Side-chain edits in a minibinder against ATP synthase subunit delta

The target is ATP synthase subunit delta.

Target sequence: MEEIAQVYSRALFEVAKEHGKLDVVREQLGQFADALEQNRDLAVFFFSPYFSTDEKKEGLRRAVDGADPTFVNFLQTLLERHRMPAIYRIRAEYERLWDQERKLLPVEVTSAIDLDEATVKSIGDRIGEQTGQQVELTSRVDPSILGGIVLRVGNQILDASIKHRLDQLRKHVAQA

Starting binder sequence: SYMTELDIILIAILLIYLIYELNMSPKDKKKMKKIIKKILKYFRQMEKLDREGAPPKKFLKVLDKFTEAIDEFDELIAQQ

Predicted structure:
Amino acid sequence: MEEIAQVYSRALFEVAKEHGKLDVVREQLGQFADALEQNRDLAVFFFSPYFSTDEKKEGLRRAVDGADPTFVNFLQTLLERHRMPAIYRIRAEYERLWDQERKLLPVEVTSAIDLDEATVKSIGDRIGEQTGQQVELTSRVDPSILGGIVLRVGNQILDASIKHRLDQLRKHVAQA
Amino acid sequence: SYMTELDIILIAILLIYLIYELNMSPKDKKKMKKIIKKILKYFRQMEKLDREGAPPKKFLKVLDKFTEAIDEFDELIAQQ
Repeated sequence: MEEIAQVYSRALFEVAKEHGKLDVVREQLGQFADALEQNRDLAVFFFSPYFSTDEKKEGLRRAVDGADPTFVNFLQTLLERHRMPAIYRIRAEYERLWDQERKLLPVEVTSAIDLDEATVKSIGDRIGEQTGQQVELTSRVDPSILGGIVLRVGNQILDASIKHRLDQLRKHVAQA
Repeated sequence: SYMTELDIILIAILLIYLIYELNMSPKDKKKMKKIIKKILKYFRQMEKLDREGAPPKKFLKVLDKFTEAIDEFDELIAQQ
């Protein structure tokens, strides 16, 4: 059961990640699992062998009307494979994968201004609050940087302008 | 995902803002806070659209407004 749940949760996670839907799928999976925990008759309907796969699929369509197609297709696969009883373990494993994806993000700022440790921590905390990431901020002083700031985020050096990155993002969206 | 690039951009903007805010006049602080609020508003809208799988054209409309707010940010920073 645990190994099966890991296989299905990783498959769902990777498909959701590929389509940029990690958060939507996380929310809908949680809502569906919560609904089953809160409604024993609903759980019996989906877990029991007394209803056909087609009957369960029809009930599913009503229960998750308007849900993301990636998530709906996943639930239908669980019904076809008779794995719906693993849904709670699948949710738990998806949450673990989701937490892991939100890695600590190292950020180094280089500026002409010396920032004390309390200020650096406060800035990191405020950015983390706004972005939902755990930002590990460090500061380096380079007096030769007149009126400017150089950033290193993760493994990327931000020596390209914010404008350049916006242009690249616009191109990616337009190609979709 | 679009959100990886948006996260990087937002982190960069917030870092610049918070560092420059240390030495801004009270008038410029108020002006910058309004601009940052606008940037965050459009970022959250793009987050929602990405989460919902919205059409790319709808995302691009909000991205254009996000970019305009960043232009305002850049102009105020340049005056510092």

Nothing here is measured in an experiment: the structures and the effects on binding are all computational predictions.

The first variant, I70→Y in the binder's third helix, gives a predicted gain. Isoleucine lies against target residues I162 and L166, and tyrosine keeps both while also reaching target K163. A ring with a polar tip plausibly suits this spot, where hydrophobic side chains sit beside a lysine. Elsewhere, binder L14 loses touch with target I127, and binder T67 gives up its hydrogen bond to target R170. Even so, this becomes the best design so far.

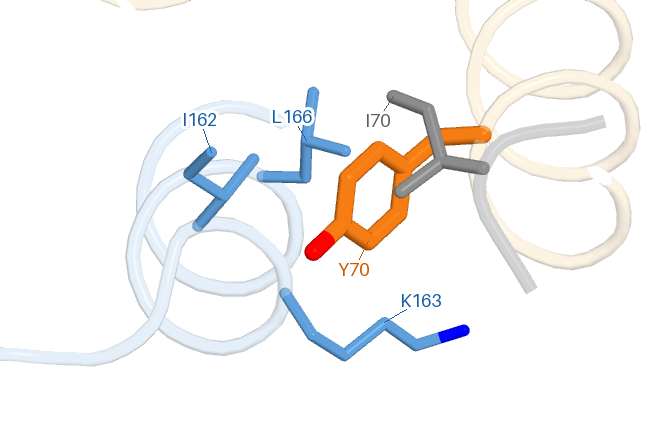
Binder edit I70→Y beside target I162, K163 and L166, with the old side chain in gray, the new one in orange and the target residues in blue. Only one of the repeated predictions is pictured each time, with dashes for its possible hydrogen bonds; the text follows the consensus of the predictions, so the two can differ.

On that background, D64→I in the same helix leaves predicted binding about the same. The aspartate forms a salt bridge with target R170, whereas isoleucine only grazes the arginine. The bridge therefore seems to add little, as often happens when charged groups can interact with water nearly as well as with each other. D64 stays.

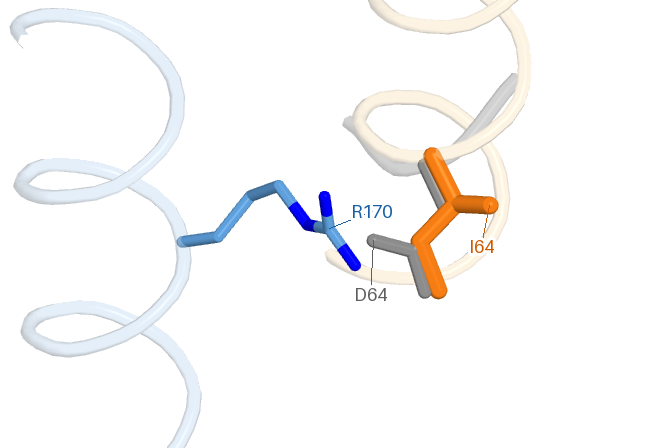
Binder edit D64→I with target R170.

With L63→V, also in the third helix, the modelled interaction is essentially unchanged. Leucine rests against target L169 and R170, and the shorter valine keeps only R170. Binder Y2 meanwhile picks up target H172. The site appears to tolerate a smaller hydrophobic residue, but with no advantage to show for it the edit is dropped.

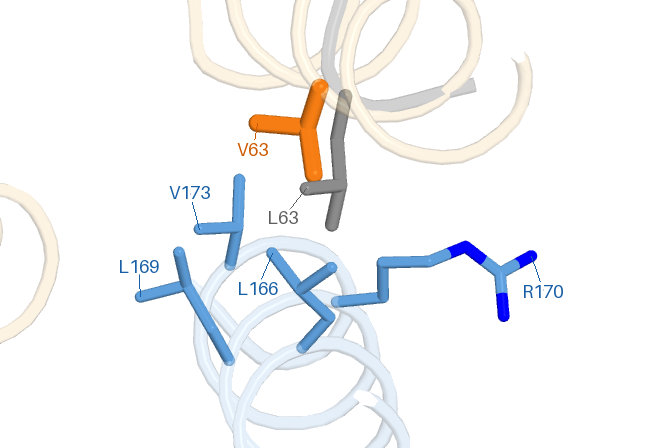
Binder edit L63→V among target L166, L169, R170 and V173.

The Y70→L variant is predicted to bind more weakly than the best design so far. Leucine still meets target I162 and K163 but no longer reaches L166. The neighbours adjust: binder L63 trades target L169 for L166, binder T67 regains its hydrogen bond to target R170, and binder D74 forms a salt bridge with target K163. These new polar contacts apparently cannot replace what tyrosine provides, and Y70 is retained.

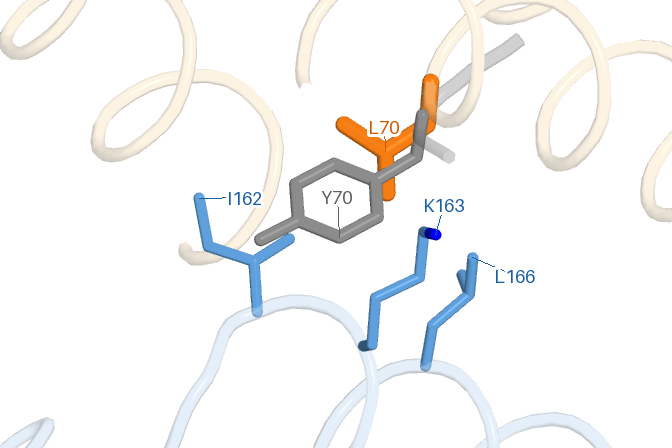
Binder edit Y70→L next to target I162, K163 and L166.

Y2→F, near the start of the binder's first helix, makes no appreciable difference to predicted binding. Tyrosine touches target L169 and V173, and phenylalanine extends that to H172 and A176. Binder E5 also gains contact with target L169, as does binder L14 with target I127. The hydroxyl looks dispensable here, and a longer list of contacts need not mean a better design. Y2 remains.

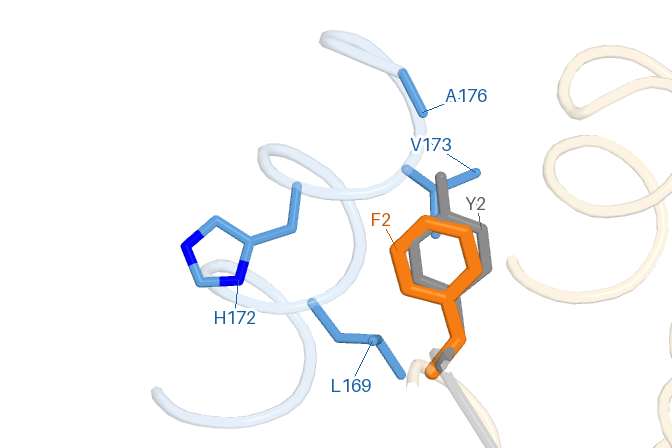
Binder edit Y2→F with target L169, H172, V173 and A176.

Back in the third helix, T67→D is neutral in the prediction. Threonine only brushes target K163 and L166, while aspartate makes salt bridges to target K163 and R170. It also sits close to the negatively charged target D167. That repulsion, together with the cost of drawing a carboxylate partly out of water, may cancel the attraction. The edit is not carried forward.

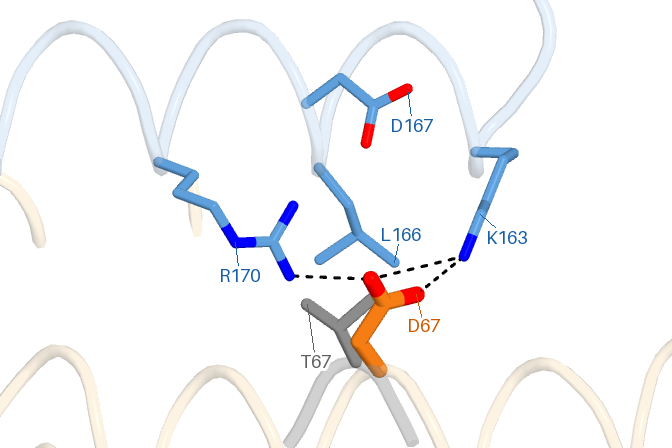
Binder edit T67→D near target K163, L166, D167 and R170.

The modelled interaction gets stronger with D7→K, a charge reversal in the first helix. The aspartate, hydrogen-bonded to target Q133 in the starting design, has only marginal contact with it by now. Lysine is likewise at the edge of contact with target T131 and Q133, so its own contacts do not explain the result. Along the helix, binder Y2, E5 and L10 gain contacts with target H172, L169 and T131 respectively, while binder L18 loses target I127. A small shift in how the helix sits, or a change in longer-range electrostatics, could be responsible. K7 joins Y70 in the best design so far.

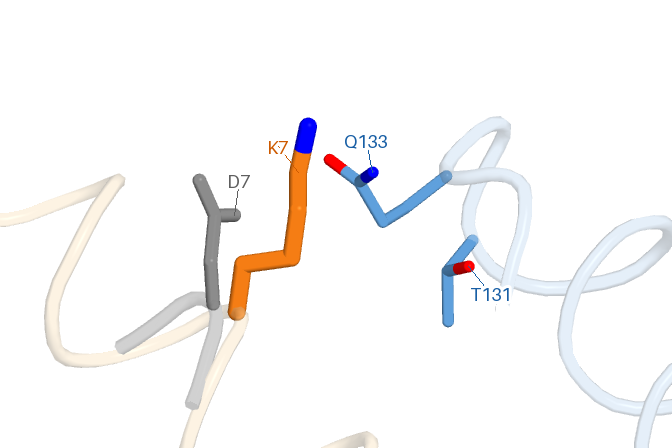
Binder edit D7→K beside target T131 and Q133.

Y70→F brings a predicted loss. Phenylalanine touches the same target residues as tyrosine, I162, K163 and L166, so the contacts alone offer no explanation. The chemical difference is just the hydroxyl, which may sit more comfortably near the lysine and surrounding water than a bare ring edge, although no hydrogen bond to the target is seen. Isoleucine and leucine lack that polar tip too, and both also fall short of tyrosine. Y70 stays.

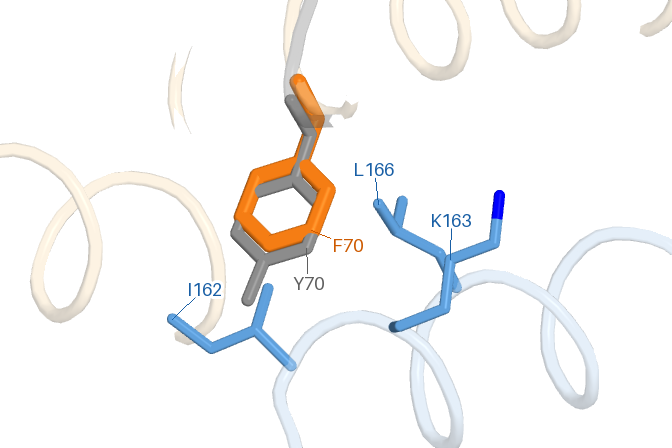
Binder edit Y70→F with target I162, K163 and L166.

In the binder's second helix, L40→Y makes the modelled interaction weaker. Leucine sits against target Q130, which tyrosine hardly touches despite its greater size. The first helix changes too: binder L14 and L18 gain target I127, while binder L10 loses target T131. One reading is that the bulky ring fits poorly and disturbs the neighbouring helix. The edit is discarded.

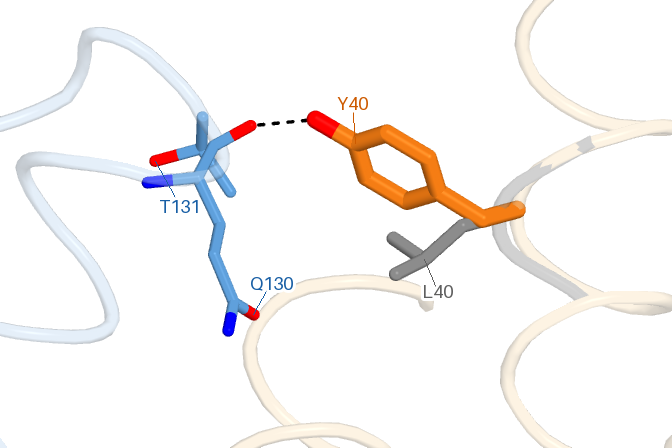
Binder edit L40→Y near target Q130 and T131.

The variant carrying L15→A in the first helix is predicted to bind more tightly. Leucine contacts target I127, L137 and L151, and alanine keeps only L151. Its neighbours gain, however: binder I11 now reaches target V153, and binder I16 reaches target L151, both strand residues. This suggests that leucine is too bulky for the space, and that a methyl group lets the helix settle against the hydrophobic surface. Alanine is also very comfortable in a helix. The best design so far now carries D7→K/L15→A/I70→Y.

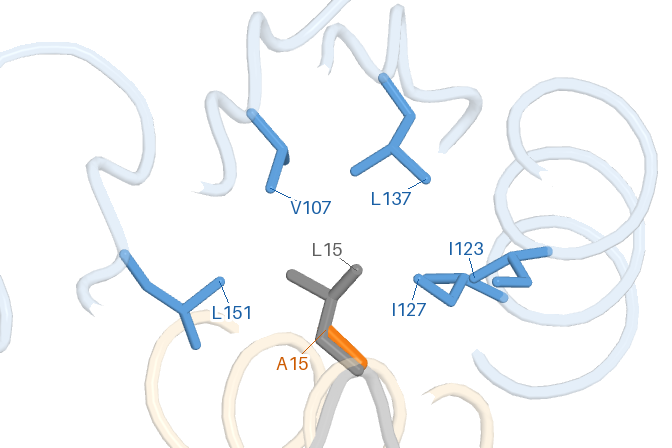
Binder edit L15→A among target V107, I123, I127, L137 and L151.

One turn further along, I19→E causes a large predicted loss. Isoleucine nestles against target V109 and L115. Glutamate gives up both, instead touching target I149 and hydrogen-bonding to target S111, while binder L14 gains target I127. The likely problem is a charge placed in a mostly hydrophobic patch, where a bond to serine is poor compensation for the water a carboxylate must shed and the packing it loses. I19 is kept.

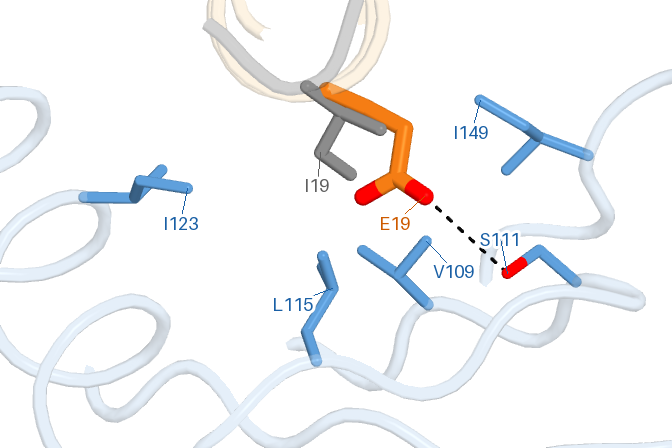
Binder edit I19→E with target V109, S111, L115, I123 and I149.

With A15→I, the modelled interaction gets weaker. Isoleucine contacts target V107 and I127 in place of alanine's partner, L151. Binder I11 loses target V153, and target I149 is now touched by binder Y20 rather than I16. Since both leucine and isoleucine do worse than alanine, size looks like the issue: a large side chain here seems to make its own contacts at its neighbours' expense. A15 remains.

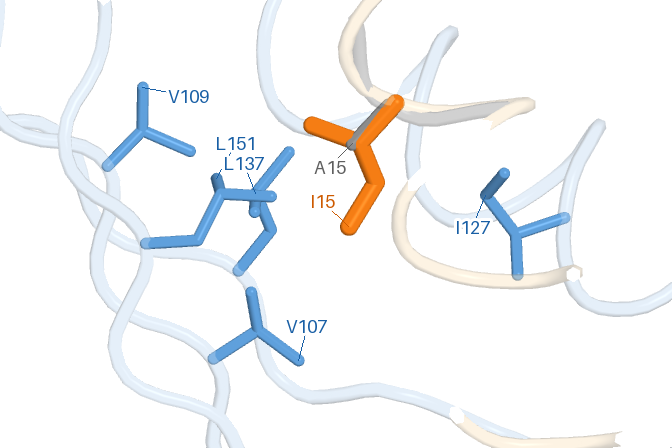
Binder edit A15→I among target V107, V109, I127, L137 and L151.

Predicted binding holds steady with L40→V. Valine keeps only a trace of leucine's contact with target Q130, so that contact appears to matter little. This also helps interpret the tyrosine variant, which loosens the same contact: its predicted loss more probably comes from accommodating the ring. The design keeps L40.

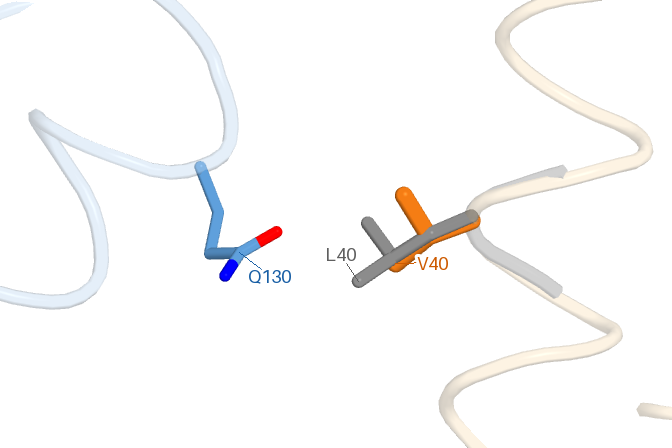
Binder edit L40→V beside target Q130.

D64→E yields neither a predicted gain nor a loss. Glutamate preserves the salt bridge to target R170 and also lays its longer chain against that residue. Elsewhere, binder I11 exchanges target V153 for T131, binder Y20 gains target I149, and binder R44 hydrogen-bonds to the backbone of target Q130. With aspartate, glutamate and isoleucine performing alike, position 64 looks permissive, and it is left as aspartate.

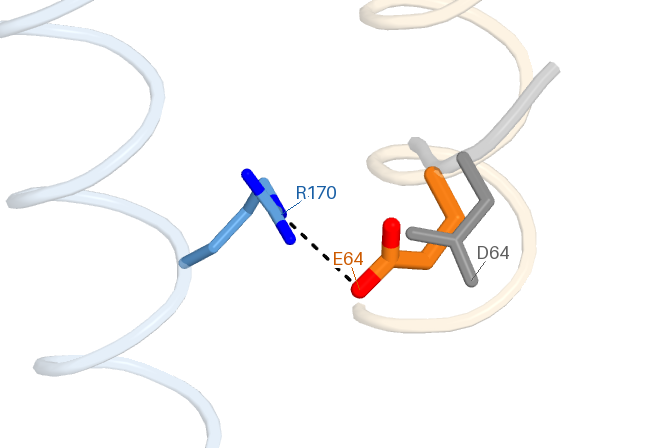
Binder edit D64→E next to target R170.

A predicted loss follows from L18→Q in the first helix. Like leucine, glutamine lies against target I123 and R126, and it adds a hydrogen bond to the arginine. Binder I11 moves from target V153 to V135, and binder Y20 gains target I149. The target's isoleucine and the hydrocarbon stem of its arginine probably make a better partner for leucine than for an amide, even one that finds a hydrogen bond. L18 is retained.

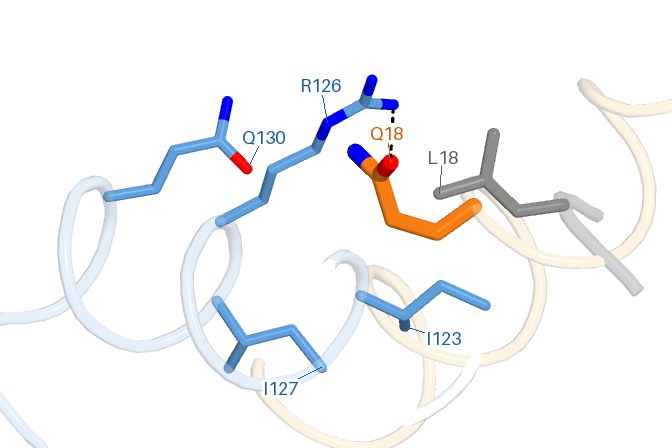
Binder edit L18→Q with target I123, R126, I127 and Q130.

The I11→L variant, in the middle of the first helix, is predicted to bind far more weakly. Isoleucine spans target I127, Q133 and V153, whereas leucine loses them all and touches only V107. Binder I16 also loses target L151, although binder Y20 gains target I149. The two side chains are isomers of similar hydrophobicity, so shape is the likely cause: isoleucine branches closer to the backbone and seems to fill this space in a way leucine cannot. I11 stays.

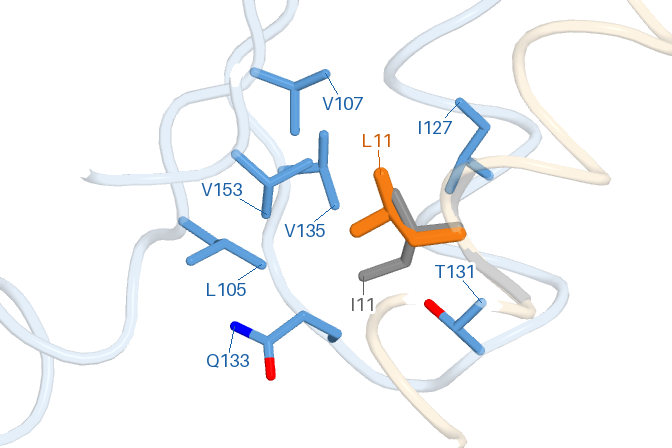
Binder edit I11→L among target L105, V107, I127, T131, Q133, V135 and V153.

The best design overall is D7→K/L15→A/I70→Y. It is predicted to bind far more tightly than the starting design, and its interface is modelled with confidence.

Final binder sequence: SYMTELKIILIAILAIYLIYELNMSPKDKKKMKKIIKKILKYFRQMEKLDREGAPPKKFLKVLDKFTEAYDEFDELIAQQ

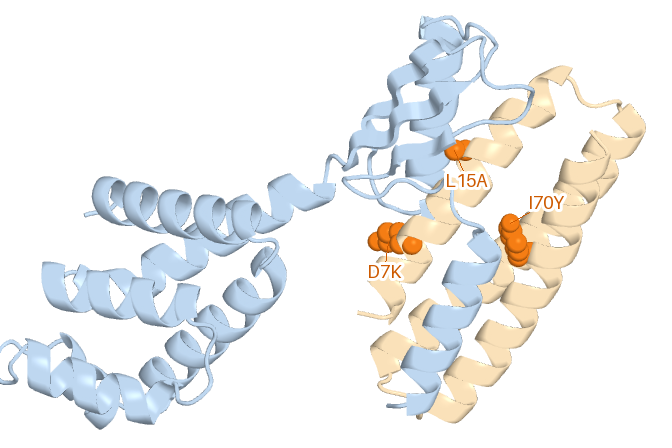
The whole final complex, with the target in pale blue, the binder in pale orange and the side chains that differ from the start as orange spheres.

Against this target, the predictions favor a closely fitted hydrophobic face on the binder's first helix. That means isoleucine at position 11 against target I127, Q133 and V153, a hydrophobic side chain such as isoleucine at 19 against target V109 and L115, and leucine rather than glutamine at 18 against target I123 and R126. Between them, position 15 does best as a small alanine facing target L151. At the fringe, lysine is preferred to aspartate at 7, for reasons the contacts leave open.

The binder's third helix runs along the target helix spanning I162 to A174, and there the predictions favor tyrosine at position 70 over isoleucine, leucine and even phenylalanine. Binder L6, I9, F59, L60 and F66 add hydrophobic contacts with the same target helix, and binder E5, E21 and D71 pair with target R165, R126 and K163, though no variant tests these. Binder positions 2, 63, 64 and 67 tolerate the edits tried, and making or breaking salt bridges at 64 and 67 has little predicted effect.

What the predictions disfavor most is glutamate at binder position 19 and the seemingly conservative leucine at 11. They also argue against bulk at 15, a polar amide at 18, a large ring at 40 and removing the tyrosine hydroxyl at 70.